Editing a nanobody against a lupin S-protein homolog

Target, an S-protein homolog from Lupinus luteus: MIMVGSSIHTLRFFSLSLLVVSLVTLSDGRSVNIKNYLRNDLLSILCRSEDKHLGMKVLNYERELTLPIEAKISKTSTFTCNMEWNGRIHKLDVFNSERDGKVGKDLKWSIQNDRPCLWNYSTNKYDLCKYSYS

Starting nanobody, numbered sequentially along the chain: QVQLQESGGGLVQAGGSLRLSCAASGSVENVNQMGWYRQAPGKQRELVAAIRIEDEENYANSVKGRFTISRDNAANTVYLQMNSLKPEDTAVYYCNVLQFDNGIDFGLYWGQGTQVTVSS

Modelled complex:
Amino acid sequence: MIMVGSSIHTLRFFSLSLLVVSLVTLSDGRSVNIKNYLRNDLLSILCRSEDKHLGMKVLNYERELTLPIEAKISKTSTFTCNMEWNGRIHKLDVFNSERDGKVGKDLKWSIQNDRPCLWNYSTNKYDLCKYSYS
Amino acid sequence: QVQLQESGGGLVQAGGSLRLSCAASGSVENVNQMGWYRQAPGKQRELVAAIRIEDEENYANSVKGRFTISRDNAANTVYLQMNSLKPEDTAVYYCNVLQFDNGIDFGLYWGQGTQVTVSS
């Protein structure tokens, strides 16, 4: 009966089709937030993943940009921002799946002159400041 | 590559006006922003004014109401109208262009600078 072979075939075909579509467009469920904390400077920011360019944005002081994180099943996911203020270019990996993959919460960055700082959910402050621009 | 040429600097008395121009040439593509910066002796270079491709204008607080940035839509040329000049405005003025090079990264390009001297 084709229904017996059809049930296995239909479920596997539908599951395979859904898995293929899901493998192309997976969401991590987290986001990266980037806030301009440069007191006197506009922040020009261009962020990209391996598959997307997000267009250049300009952020005034205390304005922010939020970017969804896309999961990759077979390799490291990296989300990199090029930034310009006061005529100087800086780079930051705002997400890296090897560094950040187990955090389990949104990543929130404060862009400051000397270094970027990450939000600490334990203190509710941008006090995780052991990162650097490249 | 992109080359920038500033002009219009000079010596002027306090209260006077100058108009700076900056023309971009070469591999100009996908320009997002053109800007004016200045550097006085012994100080770091600072933003004066910037204009984006959609004509959004941004100014340093010290020049708001006195300086006006504009661009020529037919050319990659940016202008800075400087009115009510003060001795504190004395500096070398640089223009720059921020563009998206070849679909990969920022391209940030600088001019050679033009001297503005405001005497009291």

The site was a stretch of strands and loops where the target's nonpolar L46, M56, V58 and I89 lay among polar residues such as R48, N82 and E84. All structures and binding effects here were computed, not measured, and may be mistaken. Each step was made on the current lead and compared with it.

Step 1, N32→Q/R52→M/F106→Y, was predicted to bind worse. Binder N32 in CDR1 had touched target M56, R52 in CDR2 had touched target V58, and F106 in CDR3 had packed against a broad patch including target L46, M56 and I89. The variant had no reliable pose, leaving the cause unresolved.

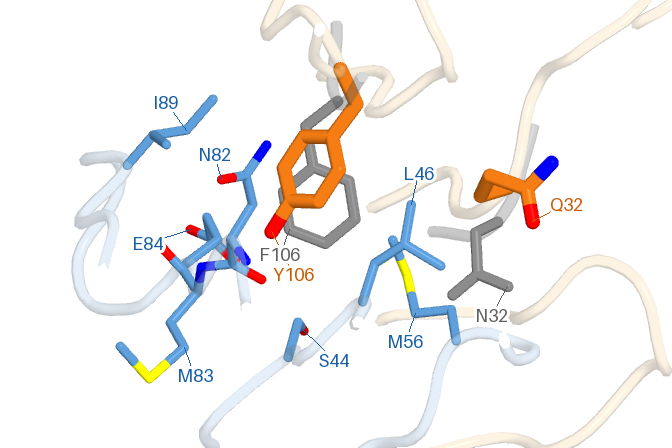
F106→Y and N32→Q near target L46, M56 and I89, with old side chains gray, new ones orange and target residues blue. In every panel, a dashed line is a polar contact in that particular model; some don't hold up in repeat predictions, and the text doesn't count them.

With I104→D/L108→W in step 2, predicted affinity decreased. In CDR3, I104 had made a backbone hydrogen bond to target R48, and L108 had rested on target G87 and I89. No convincing pose emerged; the added charge or the bulkier ring may have fitted poorly.

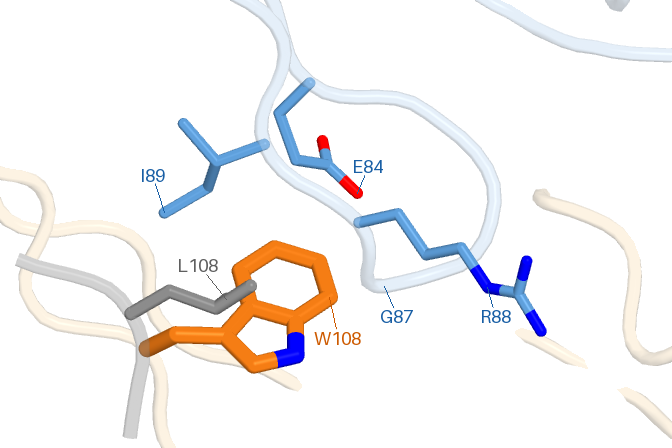
L108→W beside target G87 and I89.

Step 3, F100→Y/G103→R/L108→R, was less likely to bind, by the model. CDR3's F100 had packed on target L46 and H53, and G103's backbone had bonded to that histidine. The variant could not be placed confidently. Two new arginines near target R48 and K91 may have been unfavorable.

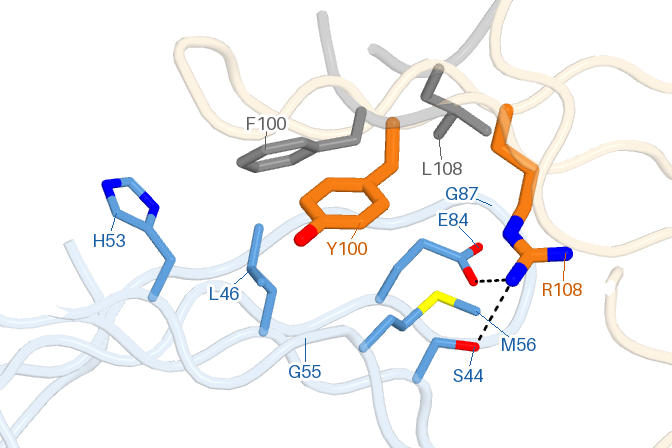
L108→R and F100→Y with target L46, H53 and G87.

In step 4, R52→K/N58→I increased predicted affinity greatly and became the current lead. In CDR2, R52 had only packed on target V58; lysine kept that contact, reached target L42, hydrogen-bonded to target S44 and formed a salt bridge with target E84. Binder I58 touched target L42, as asparagine had, while binder I53 gained contacts with target M56, K57 and V58. The charge pairing plausibly helped, though neither edit was tested alone.

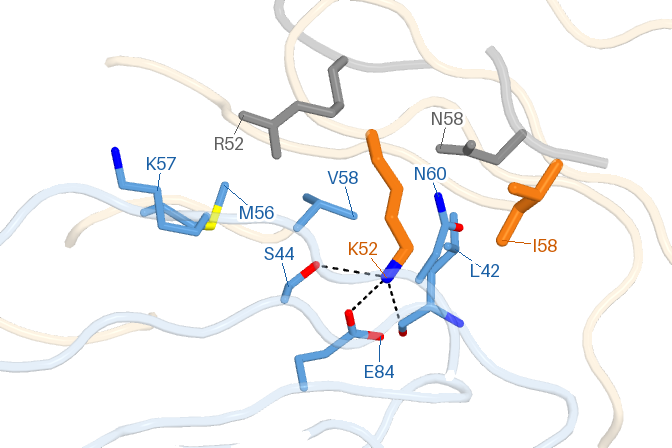
R52→K and N58→I with target L42, S44, V58 and E84.

Step 5, F100→P/I104→L/F106→M/L108→K, was predicted to bind far worse, with no dependable pose. Binder I104 had only grazed the target, but the two phenylalanines had covered target L46, and L108 had lain against target R88 and I89. Removing both rings probably cost much of CDR3's nonpolar packing.

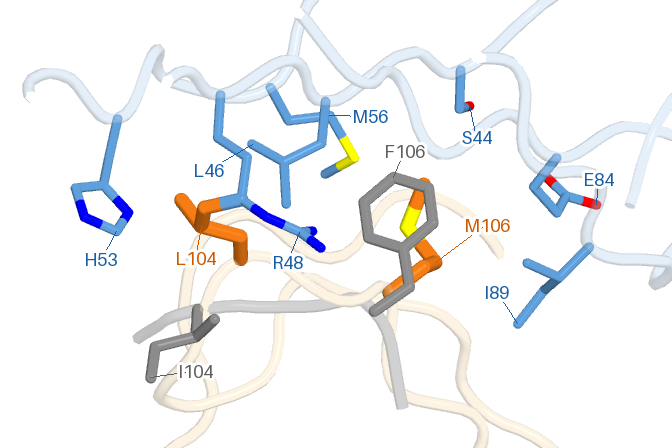
F106→M and I104→L near target L46, R48 and M56.

Predicted affinity fell sharply in step 6, K52→Q/L108→S, and the pose became uncertain. Neutral glutamine could not keep the salt bridge to target E84, and serine offered target I89 little nonpolar surface. Either loss could have mattered in this lead.

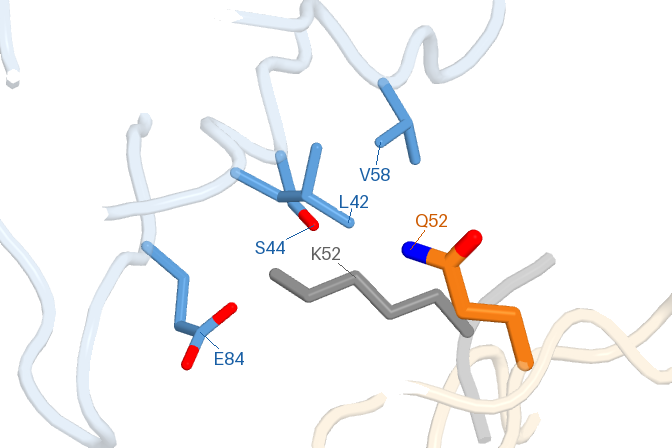
K52→Q, laid onto the earlier design's pose, with target S44 and E84.

Step 7, I58→H/Q99→S, was more likely to bind, by the model, and was carried forward. Histidine touched target L42 just as isoleucine had, position 99 in CDR3 had no stable contact either way, and binder N32 left target M56. These contacts did not explain the gain.

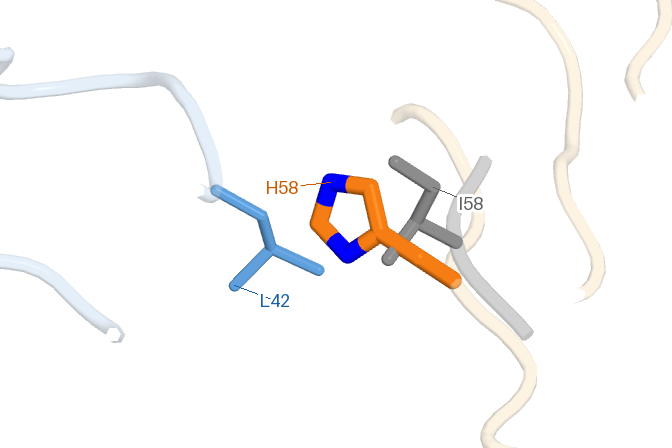
I58→H beside target L42.

Step 8, K52→Q/I53→G/H58→N/N102→P, was predicted to bind better and became the current lead, in a shifted pose. Binder Q52 packed on target M56 and V58, giving up lysine's bonds, while framework Y37 regained a hydrogen bond to target E84. Binder N58 hydrogen-bonded to target N60 and the backbone of target V58, as suits an amide. G53 and CDR3's P102 lost their predecessors' contacts. The new arrangement may explain why Q52 was tolerated here, unlike in step 6.

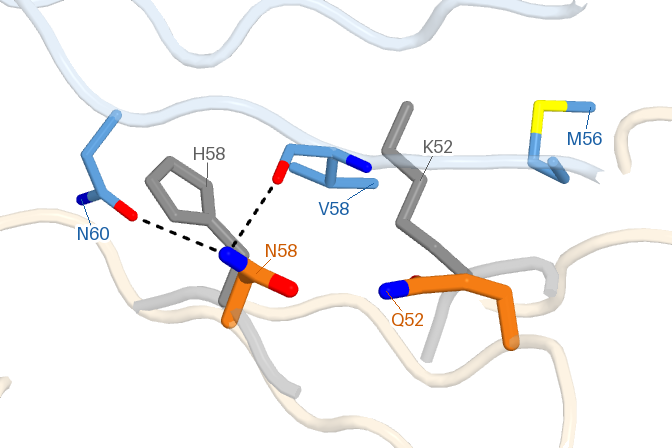
K52→Q and H58→N with target M56, V58 and N60, the old binder laid onto the new pose.

For step 9, N58→H/L98→Q, predicted affinity decreased steeply and no credible pose was found. The edits removed the amide bonded to target V58 and N60 and put a polar group where CDR3's L98 had packed on target M56 and E84. Histidine may have suited only the earlier pose.

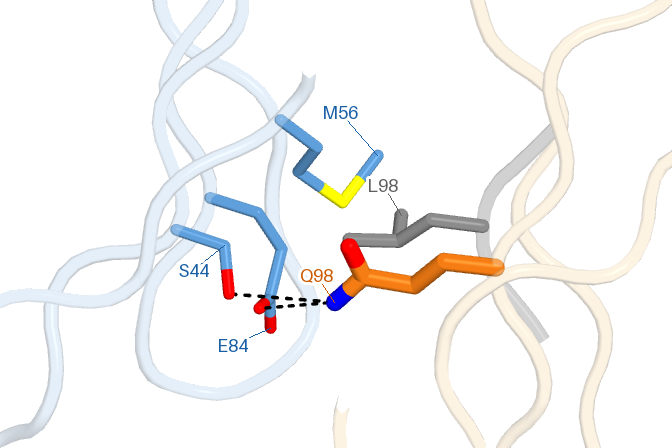
L98→Q near target M56 and E84.

Step 10, N58→H/F106→Y, was much less likely to bind, by the model. It again removed the amide at binder position 58, and added a hydroxyl to the ring lying on target L46, M56 and I89. Without a trustworthy pose, the two effects could not be separated.

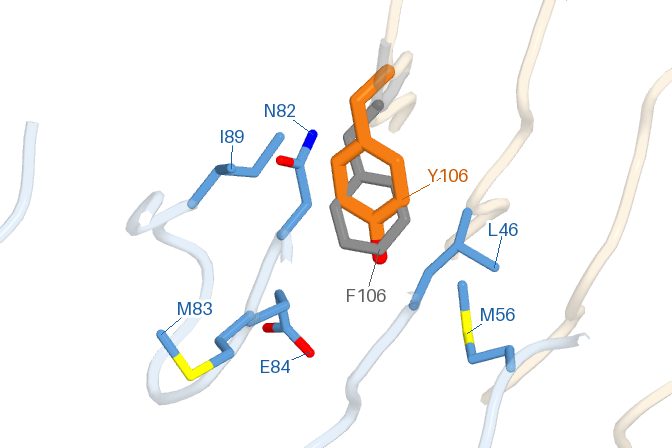
F106→Y among target L46, M56 and I89.

Y59→D/F106→Y, in step 11, was predicted to bind much worse and lacked a clear pose. CDR2's Y59 had bonded to target N60 through its backbone, so aspartate could have disturbed that bond indirectly. The hydroxyl at binder position 106 may also have been awkward in this lead.

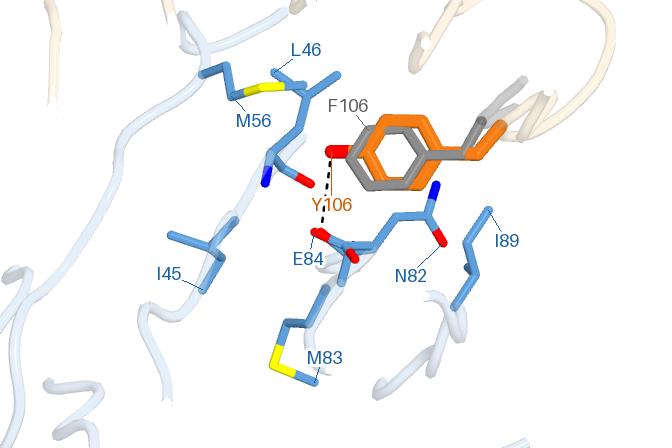
F106→Y with target L46, N82 and E84.

Step 12, N32→D/A50→L/E56→L/F106→W, lowered predicted affinity greatly. Binder D32 still touched target M56, and L50 in CDR2 made only glancing contacts. Leucine at binder position 56 abolished a salt bridge with target K57, while W106 reached target S44 and I45 but left I89. Binder N58 and Y59 also lost their bonds to the target's V58 backbone and N60, suggesting that CDR2 had loosened.

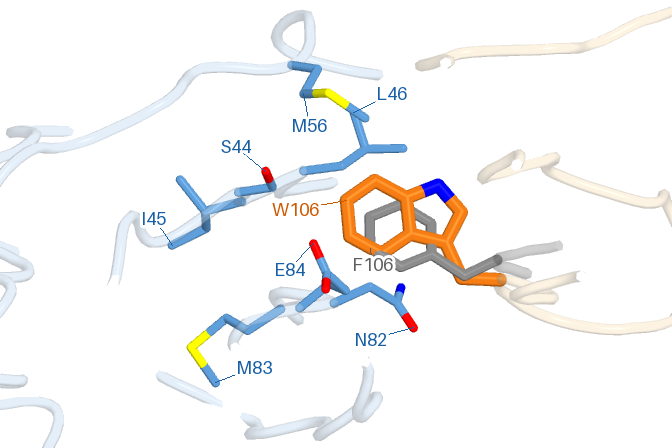
F106→W with target S44, I45, L46 and M56.

In step 13, N32→A/F100→Y was far less likely to bind, by the model. Alanine kept the contact with target M56, but tyrosine retained only target L46, losing R48 and H53. The same two CDR2 hydrogen bonds disappeared, so a small change may have displaced the wider interface.

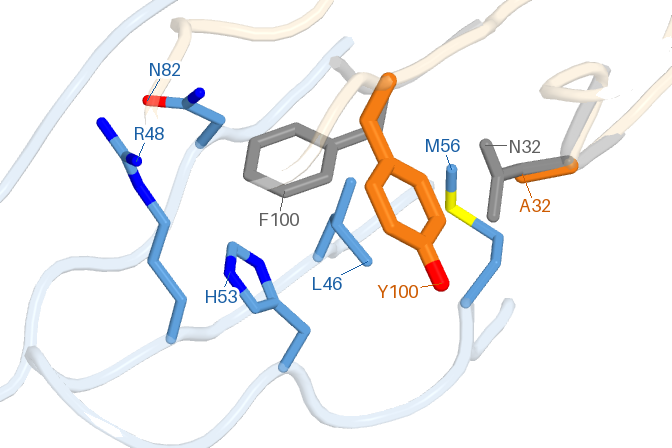
F100→Y and N32→A near target L46, R48, H53 and M56.

A large decrease in predicted affinity followed step 14, Y59→W/F100→I. Binder W59 lost the backbone bond to target N60 and merely brushed L42, while I100 kept target L46 and H53 but not R48. Binder N58 again lost its bond to target V58, and framework L47 left target L42. Weaker CDR2 anchoring was a plausible cause.

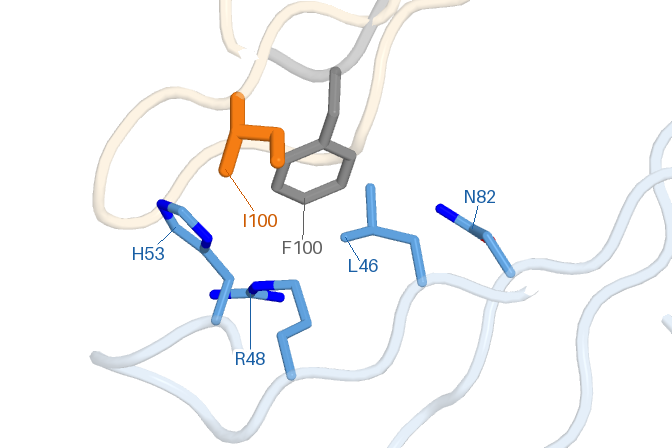
F100→I with target L46, R48 and H53.

Step 15, V31→G/D105→G/F106→Y, increased predicted affinity and was kept. CDR1's G31 just reached target M56, and G105 gave up salt bridges to target R48 and K91. Binder Y106 covered less surface but hydrogen-bonded to target N82, while F100 now packed on target L46, M56, N82, M83 and I89. Framework Q44, A60 and N61 gained contacts with target N86, L42 and D41, respectively. Glycine's flexibility may have let CDR3 accommodate tyrosine, which had previously appeared only in losing variants.

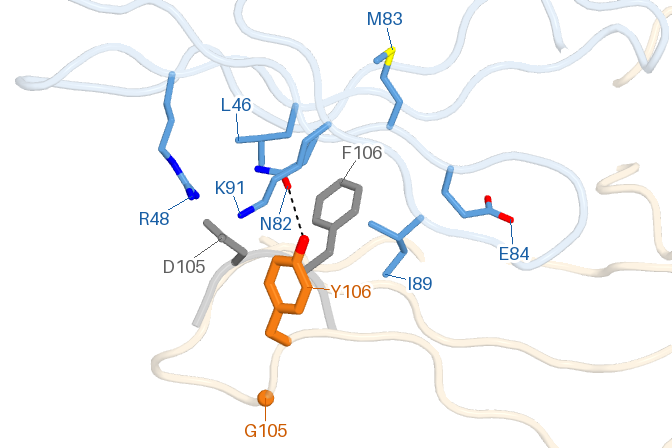
F106→Y and D105→G with target R48, N82, I89 and K91.

That design was the best overall, predicted to bind far better than the start, with a confidently modelled interface. It retained V31→G/R52→Q/I53→G/Q99→S/N102→P/D105→G/F106→Y.

Final nanobody: QVQLQESGGGLVQAGGSLRLSCAASGSVENGNQMGWYRQAPGKQRELVAAIQGEDEENYANSVKGRFTISRDNAANTVYLQMNSLKPEDTAVYYCNVLSFDPGIGYGLYWGQGTQVTVSS

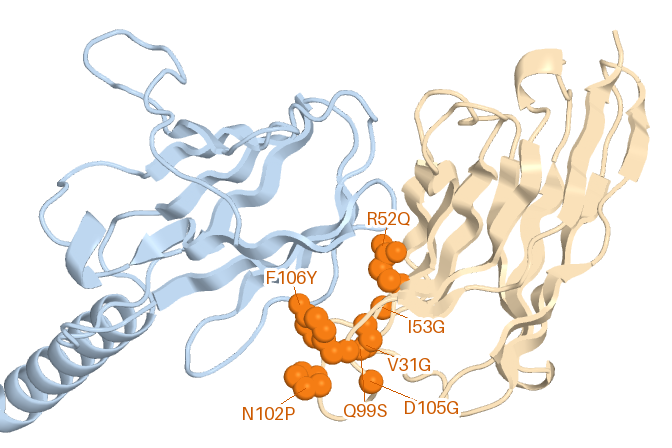
The final complex, target pale blue and binder pale orange, with side chains that differ from the start as orange spheres.

Overall, the predictions favored nonpolar cover for target L46, M56 and I89, supplied by binder L98, F100 and L108. Every variant replacing one of these fared worse, although always alongside other edits. At binder position 106 they favored an aromatic ring, with tyrosine succeeding only together with G31 and G105.

Around that core, the model favored polar partners: binder Q33 for target S44, Y37 for target E84, acidic E56 for target K57, N58 for the target V58 backbone, and Y59's backbone for target N60. Salt bridges from binder positions 52 and 105 were dispensable in the right combinations. In the later pose, the predictions argued against replacing binder N58 or Y59, or otherwise disturbing CDR2's hydrogen bonds.